Editing a nanobody against phosphoglycerate mutase

The target is phosphoglycerate mutase from Cytophagales.

Target sequence: MGRYLLLFVLIVTGYLNLDARQSGKEKISRELATVQAGTTTVYVVRHAEKDTRNSNDQDPELTDAGRKRALALKAYLEDVKVDAFFSTPYKRNQQTITPLAQGRPIQFYESHAYTLLRDKILAEYKGKTVVVVGHSNTVLPIIEAFGAKKPISEITDSDYDNIFKLTVSPKGKARVEAHKFGAPMAATSRL

Starting nanobody, numbered sequentially along the chain: EVQLLESGGGLVQPGGSLRLSCAASGRDFDYYDIGWFRQAPGKGREFVATIEPVENETYYGDSVKGRFTISRDNSKNTAYLQMNSLRAEDTAVYYCAARVLPTPVRFGNGDADYWGQGTQVTVSS

In silico complex, binder last:
């Protein structure tokens, strides 16, 4: 009598432990997938070196150095799955990401519409990775629009080698990492 | 809506200088392309200068390049045109203009969303 009761308890306990373990594994898997799907990555970069030889050209193209930097951006992100590309309609901005985009669509945004850009990215690309090409005076405001603090005080006219990795959690918490890519600028200390 | 209010015009001798101001009403001034255009008697309206909101890049008409400087102060919602080495052919009504959706297309007469009333500049000895 007690021997069969003990076996029945062990079998039921075993089933309950397996079911609880399987349910816990599925819940953890769903939560991990939700966190990964909900974490949005935004790479923000200034356009590469522009051609200033014609002072009447309101839409200059990249220099040879700028084209090499566009290739360096492609190389920097070659192992990253990028789901969308955002640029202002300026040639230099488009040309900076054209090698990386490899014929994929480039979505235009208005240069100072920071909150509209943020809202579009967080609505349509939640849990995904996007690249945004901005201008020296818009890159840091874009980062701030997501709620992250500025990683540096300014981007000067000579600064073309910064790339900012912005991450936004499902709850909307943002943080930013500052990195360098491509050929270095002059060896000048920066704060 | 946006209102543009020019000031600083007047009579000046050849070789003299003037500074024009364009005060803008409203918010979002830092989003605008701001331009100066001029119209001499019997002539069409001519592009003078523009300052775009991206990196504050500036562009000039060939006849004023090297003599005129456009600038902006976003904290005061004001743009400026510094006119140096003035010539008789600079005599015109000067208009401030704004394009609220900046694009990489040249800021021409047909692209302005808002115009000021104009200020007279007369260069005469």
């Amino acid at each position: 009598m007690g021997r069969y009761l003990l076996l029945f308890v062990l079998i039921v306990t075993g089933y309950l432990n397996l079911d609880a373990r399987q349910s816990g594994k599925e819940k953890i898997s769903r939560e991990l997938a939700t966190v990964q799907a909900g974490t949005t990555t935004v790479y923000v970069v200034r356009h590469a070196e522009k051609d200033t030889r014609n002072s009447n050209d309101q839409d200059p193209e990249l220099t040879d150095a700028g084209r090499k930097r566009a290739l360096a951006l492609k190389a920097y992100l070659e192992d990253v799955k990028v789901d969308a590309f955002f640029s202002t309609p300026y040639k230099r901005n488009q040309q900076t990401i054209t090698p990386l985009a490899q014929g994929r669509p480039i979505q235009f945004y208005e240069s100072h519409a920071y909150t509209l850009l943020r809202d579009k990215i967080l609505a349509e690309y939640k849990g995904k990775t996007v690249v945004v090409v901005g201008h020296s005076n818009t890159v840091l405001p874009i980062i701030e629009a997501f709620g992250a603090k500025k990683p540096i005080s300014e981007i000067t006219d000579s600064d073309y080698d910064n790339i900012f990795k912005l991450t936004v959690s499902p709850k909307g918490k943002a943080r930013v990492e500052a990195h360098k890519f491509g050929a270095p600028m002059a060896a000048t200390s920066r704060l | 809506e946006v209102q543009l209010l020019e000031s600083g015009g007047g009579l000046v001798q050849p070789g003299g200088s003037l500074r024009l101001s364009c005060a803008a009403s409203g918010r979002d001034f830092d989003y605008y392309d701001i331009g100066w255009f001029r119209q001499a008697p019997g002539k069409g309206r001519e592009f003078v200068a523009t300052i775009e909101p991206v990196e504050n890049e500036t562009y000039y008409g060939d006849s004023v390049k090297g003599r005129f400087t456009i600038s902006r102060d976003n904290s005061k919602n004001t743009a400026y045109l510094q006119m140096n080495s003035l010539r008789a052919e600079d005599t015109a009504v000067y208009y401030c203009a704004a394009r609220v959706l900046p694009t990489p297309v040249r800021f021409g007469n047909g692209d302005a969303d808002y115009w000021g009333q104009g200020t007279q500049v007369t260069v005469s000895s």

All structures and binding outcomes described here are computed predictions, not measurements.

Q: The first step makes the edit Y31L in the binder's CDR1. How does it compare with the starting design?

A: It is predicted to bind worse. Y31 rests against target H112 and hydrogen bonds to its backbone, a bond that a leucine side chain cannot make. That loss may be the cause, but the variant cannot be placed reliably on the target, so its contacts are unknown. The starting sequence remains the working design.

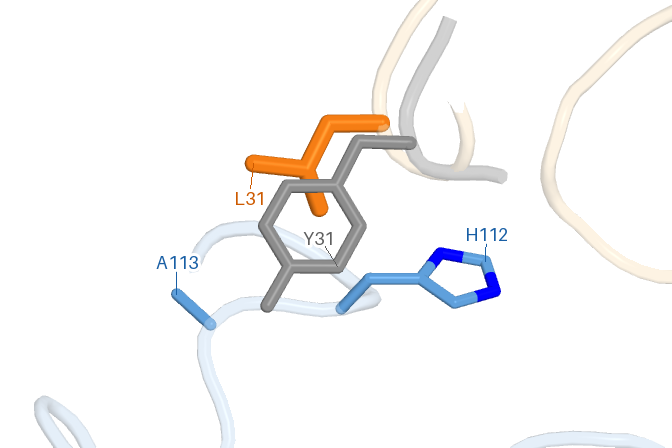
Y31L is shown with the old side chain in gray, the new one in orange, and target H112 and A113 in blue. In every panel, a dashed line is a polar contact in that particular model; the text follows the consensus of the predictions, so the two can differ.

Q: What does V100R, in CDR3, do to the working design?

A: Predicted binding is far stronger. V100 has no lasting contact with the target, whereas the long, positively charged arginine forms a salt bridge with target E110. Elsewhere, binder D30 and Y31 gain contacts with target H112 and A113, respectively, and the backbone of binder F107 hydrogen bonds to target Q58. The new charge pair plausibly helps seat both loops. V100R is carried forward.

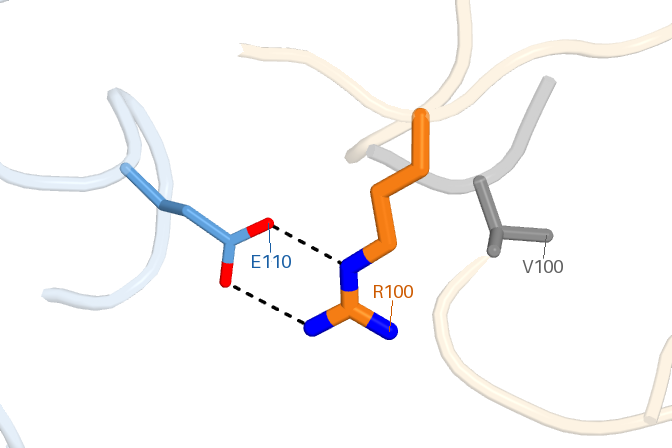
V100R is shown beside target E110.

Q: P102Y exchanges a CDR3 proline for a large aromatic residue. What follows?

A: Predicted binding is about the same. Proline and tyrosine alike only graze target P89, so the larger side chain appears to find no useful new surface. The edit is not kept.

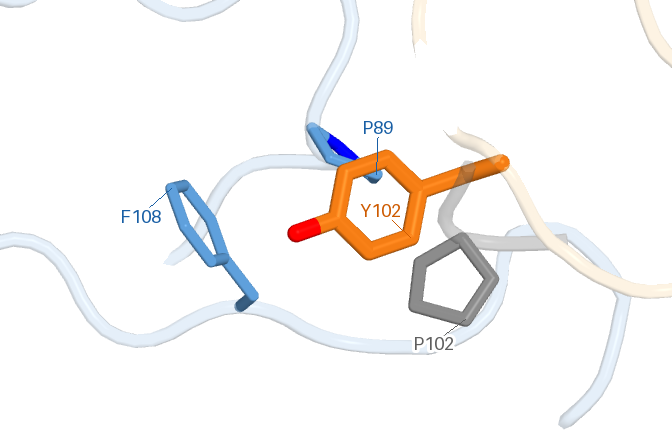
P102Y is shown with target P89 and F108.

Q: How does the working design respond to Y31R, which puts a positive charge in CDR1?

A: The variant is predicted to bind more weakly. Y31 lies against target E110, H112 and A113 and bonds to the H112 backbone. Arginine keeps the A113 contact and forms a salt bridge with E110, but lets go of H112. Binder D30 also loses target H112, and binder P53 loses its backbone bond to target N137. The salt bridge and new packing by binder E52, L101 and V105 apparently do not make up for this, and Y31 stays.

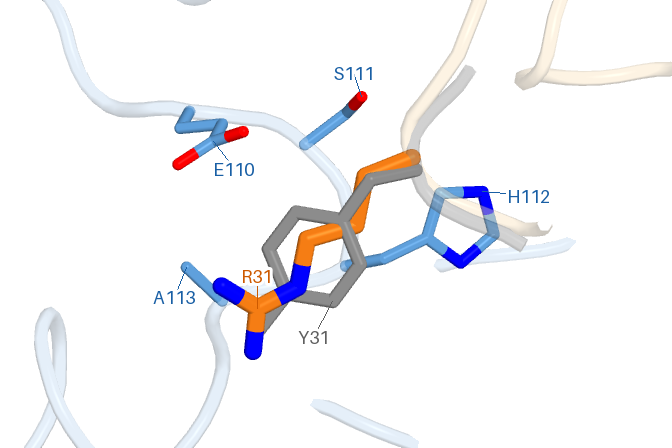
Y31R is shown with target E110, S111, H112 and A113.

Q: This step combines D30W in CDR1 with L101E in CDR3. What is the result?

A: The pair is predicted to destabilize the complex greatly. Beforehand, D30 sits against target H112 and L101 brushes target E110; afterward, no dependable binding arrangement emerges. Tryptophan may be too bulky, or glutamate may be repelled by E110, but the two effects cannot be separated. Both edits are dropped.

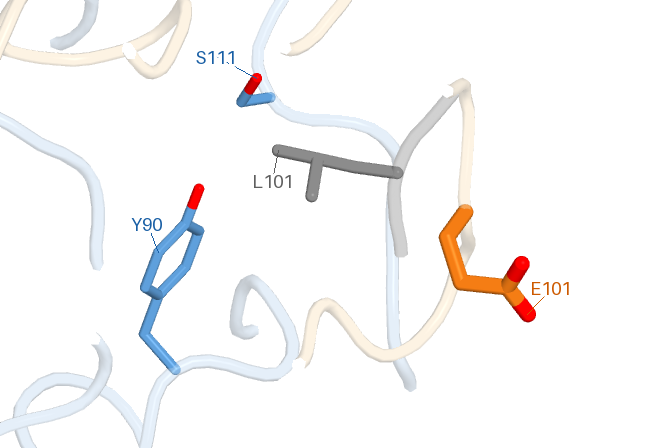
L101E is shown near target Y90 and S111, with the variant laid onto the earlier design's pose.

Q: What happens with two alanine edits, P53A in CDR2 and L101A in CDR3?

A: Together they are predicted to boost binding. A53 keeps the backbone hydrogen bond that proline makes to target N137. A101, like leucine, only skims target E110, and it now skims S111 too, while binder P102 gains packing against E110. Smaller residues may let the loops settle more comfortably, though the contacts change little and neither edit can be credited alone. Both join V100R in the working design.

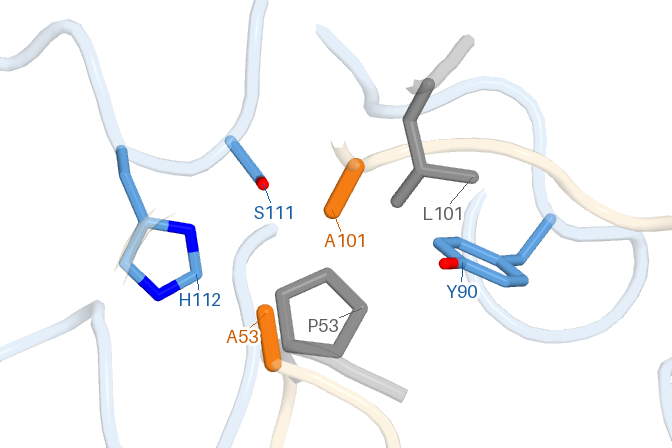
P53A and L101A are shown with target Y90, S111 and H112.

Q: Y31Q places a neutral, polar side chain in CDR1. How does it fare?

A: Predicted binding is weaker. Glutamine still lies against target H112 but lacks tyrosine's hydrogen bond to its backbone, and binder F107 loses its backbone bond to target Q58. A polar group seems to be of use here only if it is held in the proper place. The working design is unchanged.

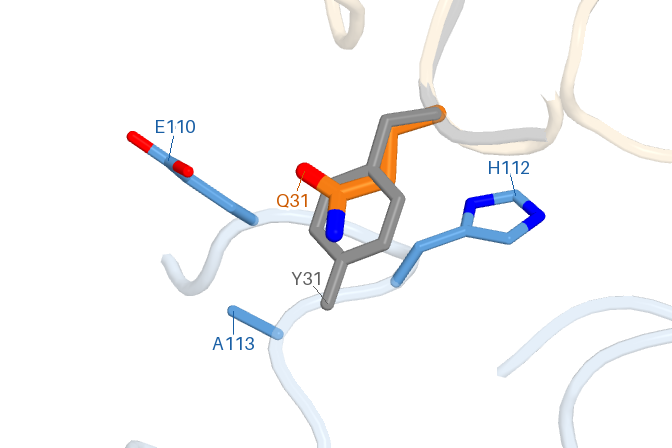
Y31Q is shown with target E110, H112 and A113.

Q: R106G removes a long side chain from CDR3. What is the effect?

A: The variant is predicted to bind about as well as the working design. R106 packs against target Q58, which glycine hardly reaches, so this particular contact seems to contribute little. The edit is not adopted.

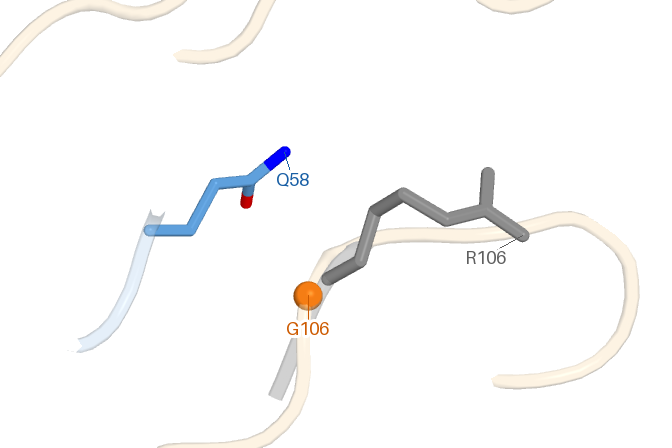
R106G is shown beside target Q58.

Q: What comes of Y59L, in CDR2?

A: It is predicted to diminish binding. Y59 rests on target D57 and Q58, while leucine meets N56 and Q58. Binder K65 also loses its hydrogen bond to target N56, and binder R106 comes away from Q58. The broad tyrosine ring probably fits this target loop better than a branched side chain does, and Y59 is retained.

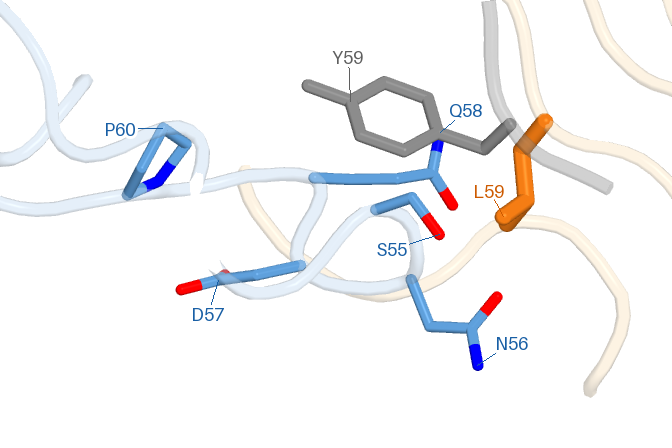
Y59L is shown with target S55, N56, D57, Q58 and P60.

Q: R99G replaces a CDR3 arginine with glycine. How does the variant compare?

A: It is predicted to bind worse. R99 makes only glancing contact with target Q58, and glycine makes no steady contact at all. The clearer losses lie elsewhere: binder P102 leaves target Y90, and binder F107 loses its backbone bond to Q58. This suggests that R99 supports the shape of CDR3, which flexible glycine would loosen. R99 stays.

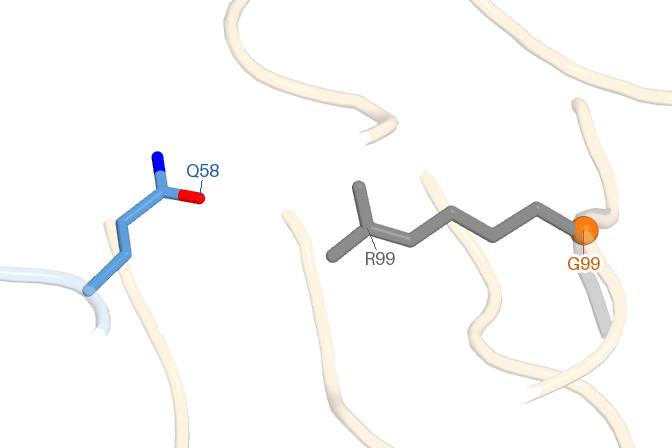
R99G is shown beside target Q58.

Q: Y31L is now made in the working design that carries V100R, P53A and L101A. What does it do in this setting?

A: It is predicted to destabilize the complex. Leucine keeps the packing against target H112 but not the bond to its backbone. Binder P102 loses contact with target E110, and binder P104 with target P89 and Y90. Binder E52 gains packing on target Y90 and a salt bridge with R92, and binder V105 meets target D59, apparently without compensating. The edit is set aside.

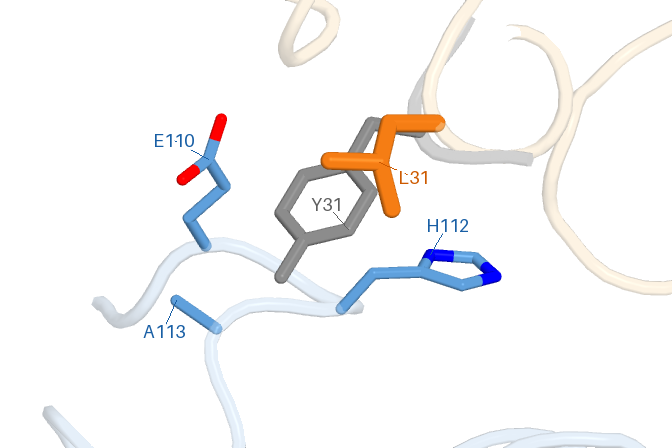
Y31L is shown with target E110, H112 and A113.

Q: What is the outcome of pairing Y31F in CDR1 with E55K in CDR2?

A: Predicted binding is far weaker, and the variant has no reliable placement on the target. E55 forms salt bridges with target R46, K50 and R92 and hydrogen bonds with H47, S136 and N137. Lysine would bring a positive charge into this positive pocket, making repulsion a likely cause. However, phenylalanine also removes the hydroxyl of Y31, so the loss cannot be assigned to one edit. Neither is kept.

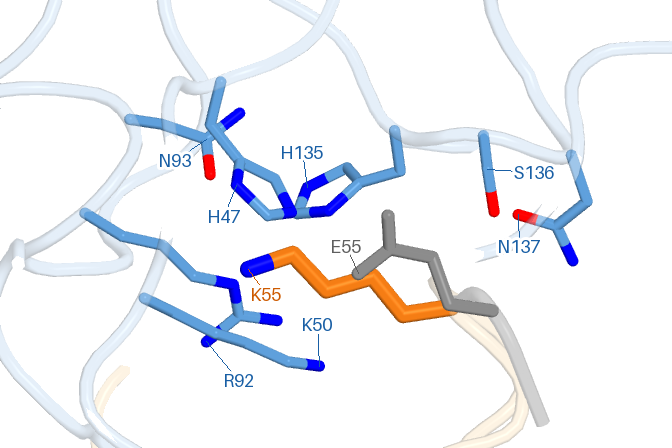
E55K is shown among target H47, K50, R92, H135, S136 and N137, with the variant laid onto the earlier design's pose.

Q: This step joins Y31H in CDR1 with A101N in CDR3. How do they fare?

A: Predicted binding is essentially unchanged. Histidine, like tyrosine, lies against target H112 and hydrogen bonds to its backbone, which supports the idea that position 31 suits a ring able to donate a hydrogen bond. N101 stays at the fringe, grazing target E110. Binder E57 is also no longer close to the like charge of target D157, with no evident net benefit. The working design stays as it is.

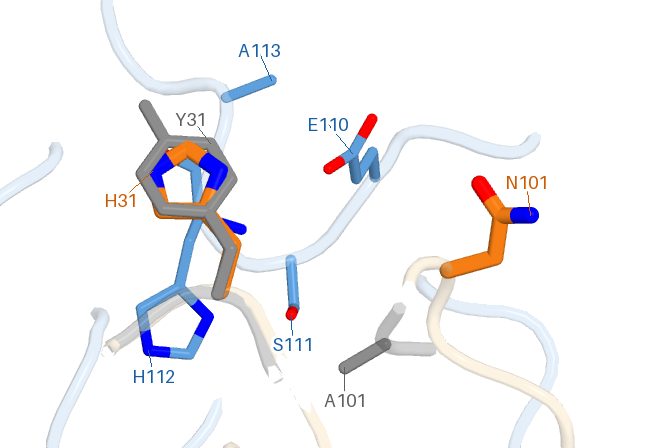
Y31H and A101N are shown with target E110, S111, H112 and A113.

Q: What happens when Y59L in CDR2 is accompanied by V105S in CDR3?

A: The variant is predicted to bind more weakly. Leucine again trades target D57 for N56, and binder R106 again loses target Q58. Position 105 only brushes Q58 as either valine or serine, while binder E52 gains a hydrogen bond to it. Since Y59L alone also lowers predicted binding, it is the likelier cause. Both edits are discarded.

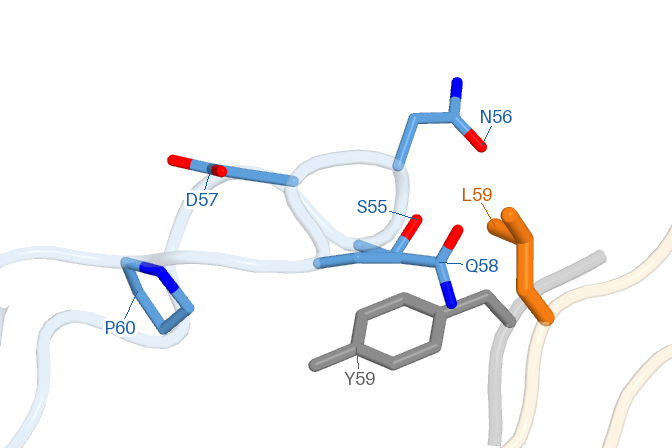
Y59L is shown beside target S55, N56, D57, Q58 and P60.

Q: E55D shortens an acidic CDR2 side chain by one carbon. What does that do?

A: The variant is predicted to bind more tightly. Aspartate keeps the salt bridges with target R46 and R92 and the hydrogen bonds with H47, S136 and N137. It gives up the bridge to target K50 and some packing, but adds a hydrogen bond to target H135. The backbones of binder A53 and T103 also gain bonds to target H112 and Y90, respectively. The shorter side chain may let the binder sit closer while preserving the charge match. E55D is kept.

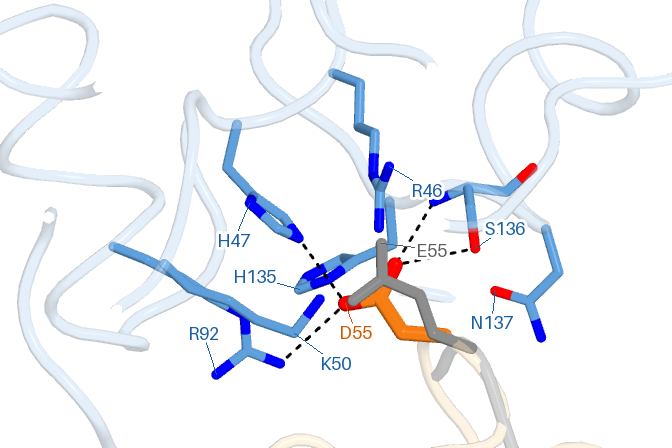
E55D is shown among target R46, H47, K50, R92, H135, S136 and N137.

The best design overall carries P53A, E55D, V100R and L101A. It is predicted to bind far better than the starting nanobody, and its interface is modelled with confidence.

Final sequence: EVQLLESGGGLVQPGGSLRLSCAASGRDFDYYDIGWFRQAPGKGREFVATIEAVDNETYYGDSVKGRFTISRDNSKNTAYLQMNSLRAEDTAVYYCAARRAPTPVRFGNGDADYWGQGTQVTVSS

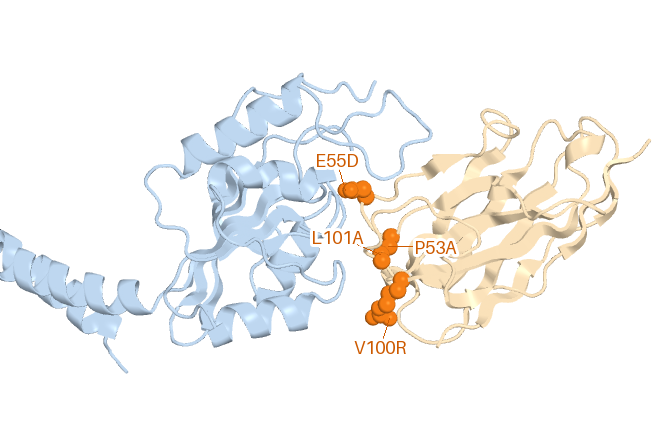
The whole final complex is shown with the target in pale blue, the binder in pale orange, and the side chains that differ from the start as orange spheres.

Against this target, the predictions favor two charge matches. One is an acid at binder position 55, preferably aspartate, in the pocket formed by target R46, H47, R92, H135 and S136. The other is arginine at binder position 100, reaching target E110. They also favor a hydrogen-bonding ring at position 31 against target H112, with tyrosine best supported and histidine apparently tolerated. Tyrosine at 59 suits the target loop around Q58, and arginine at 99 probably supports CDR3.

Alanines at binder positions 53 and 101 are favored as a pair, while tyrosine at 102 or glycine at 106 makes little difference. Binder V54 and P104 against target Y90, binder E57 against target K50, and framework K65 against target S55 and N56 also line the modelled interface, though no edit tests them.

The predictions argue against leucine, glutamine or arginine at binder position 31, leucine at 59 and glycine at 99. They argue most strongly against D30W with L101E and Y31F with E55K. Each pair would put a charge near like charges on the target, an arrangement that seems worth avoiding even though neither charge edit is tested alone.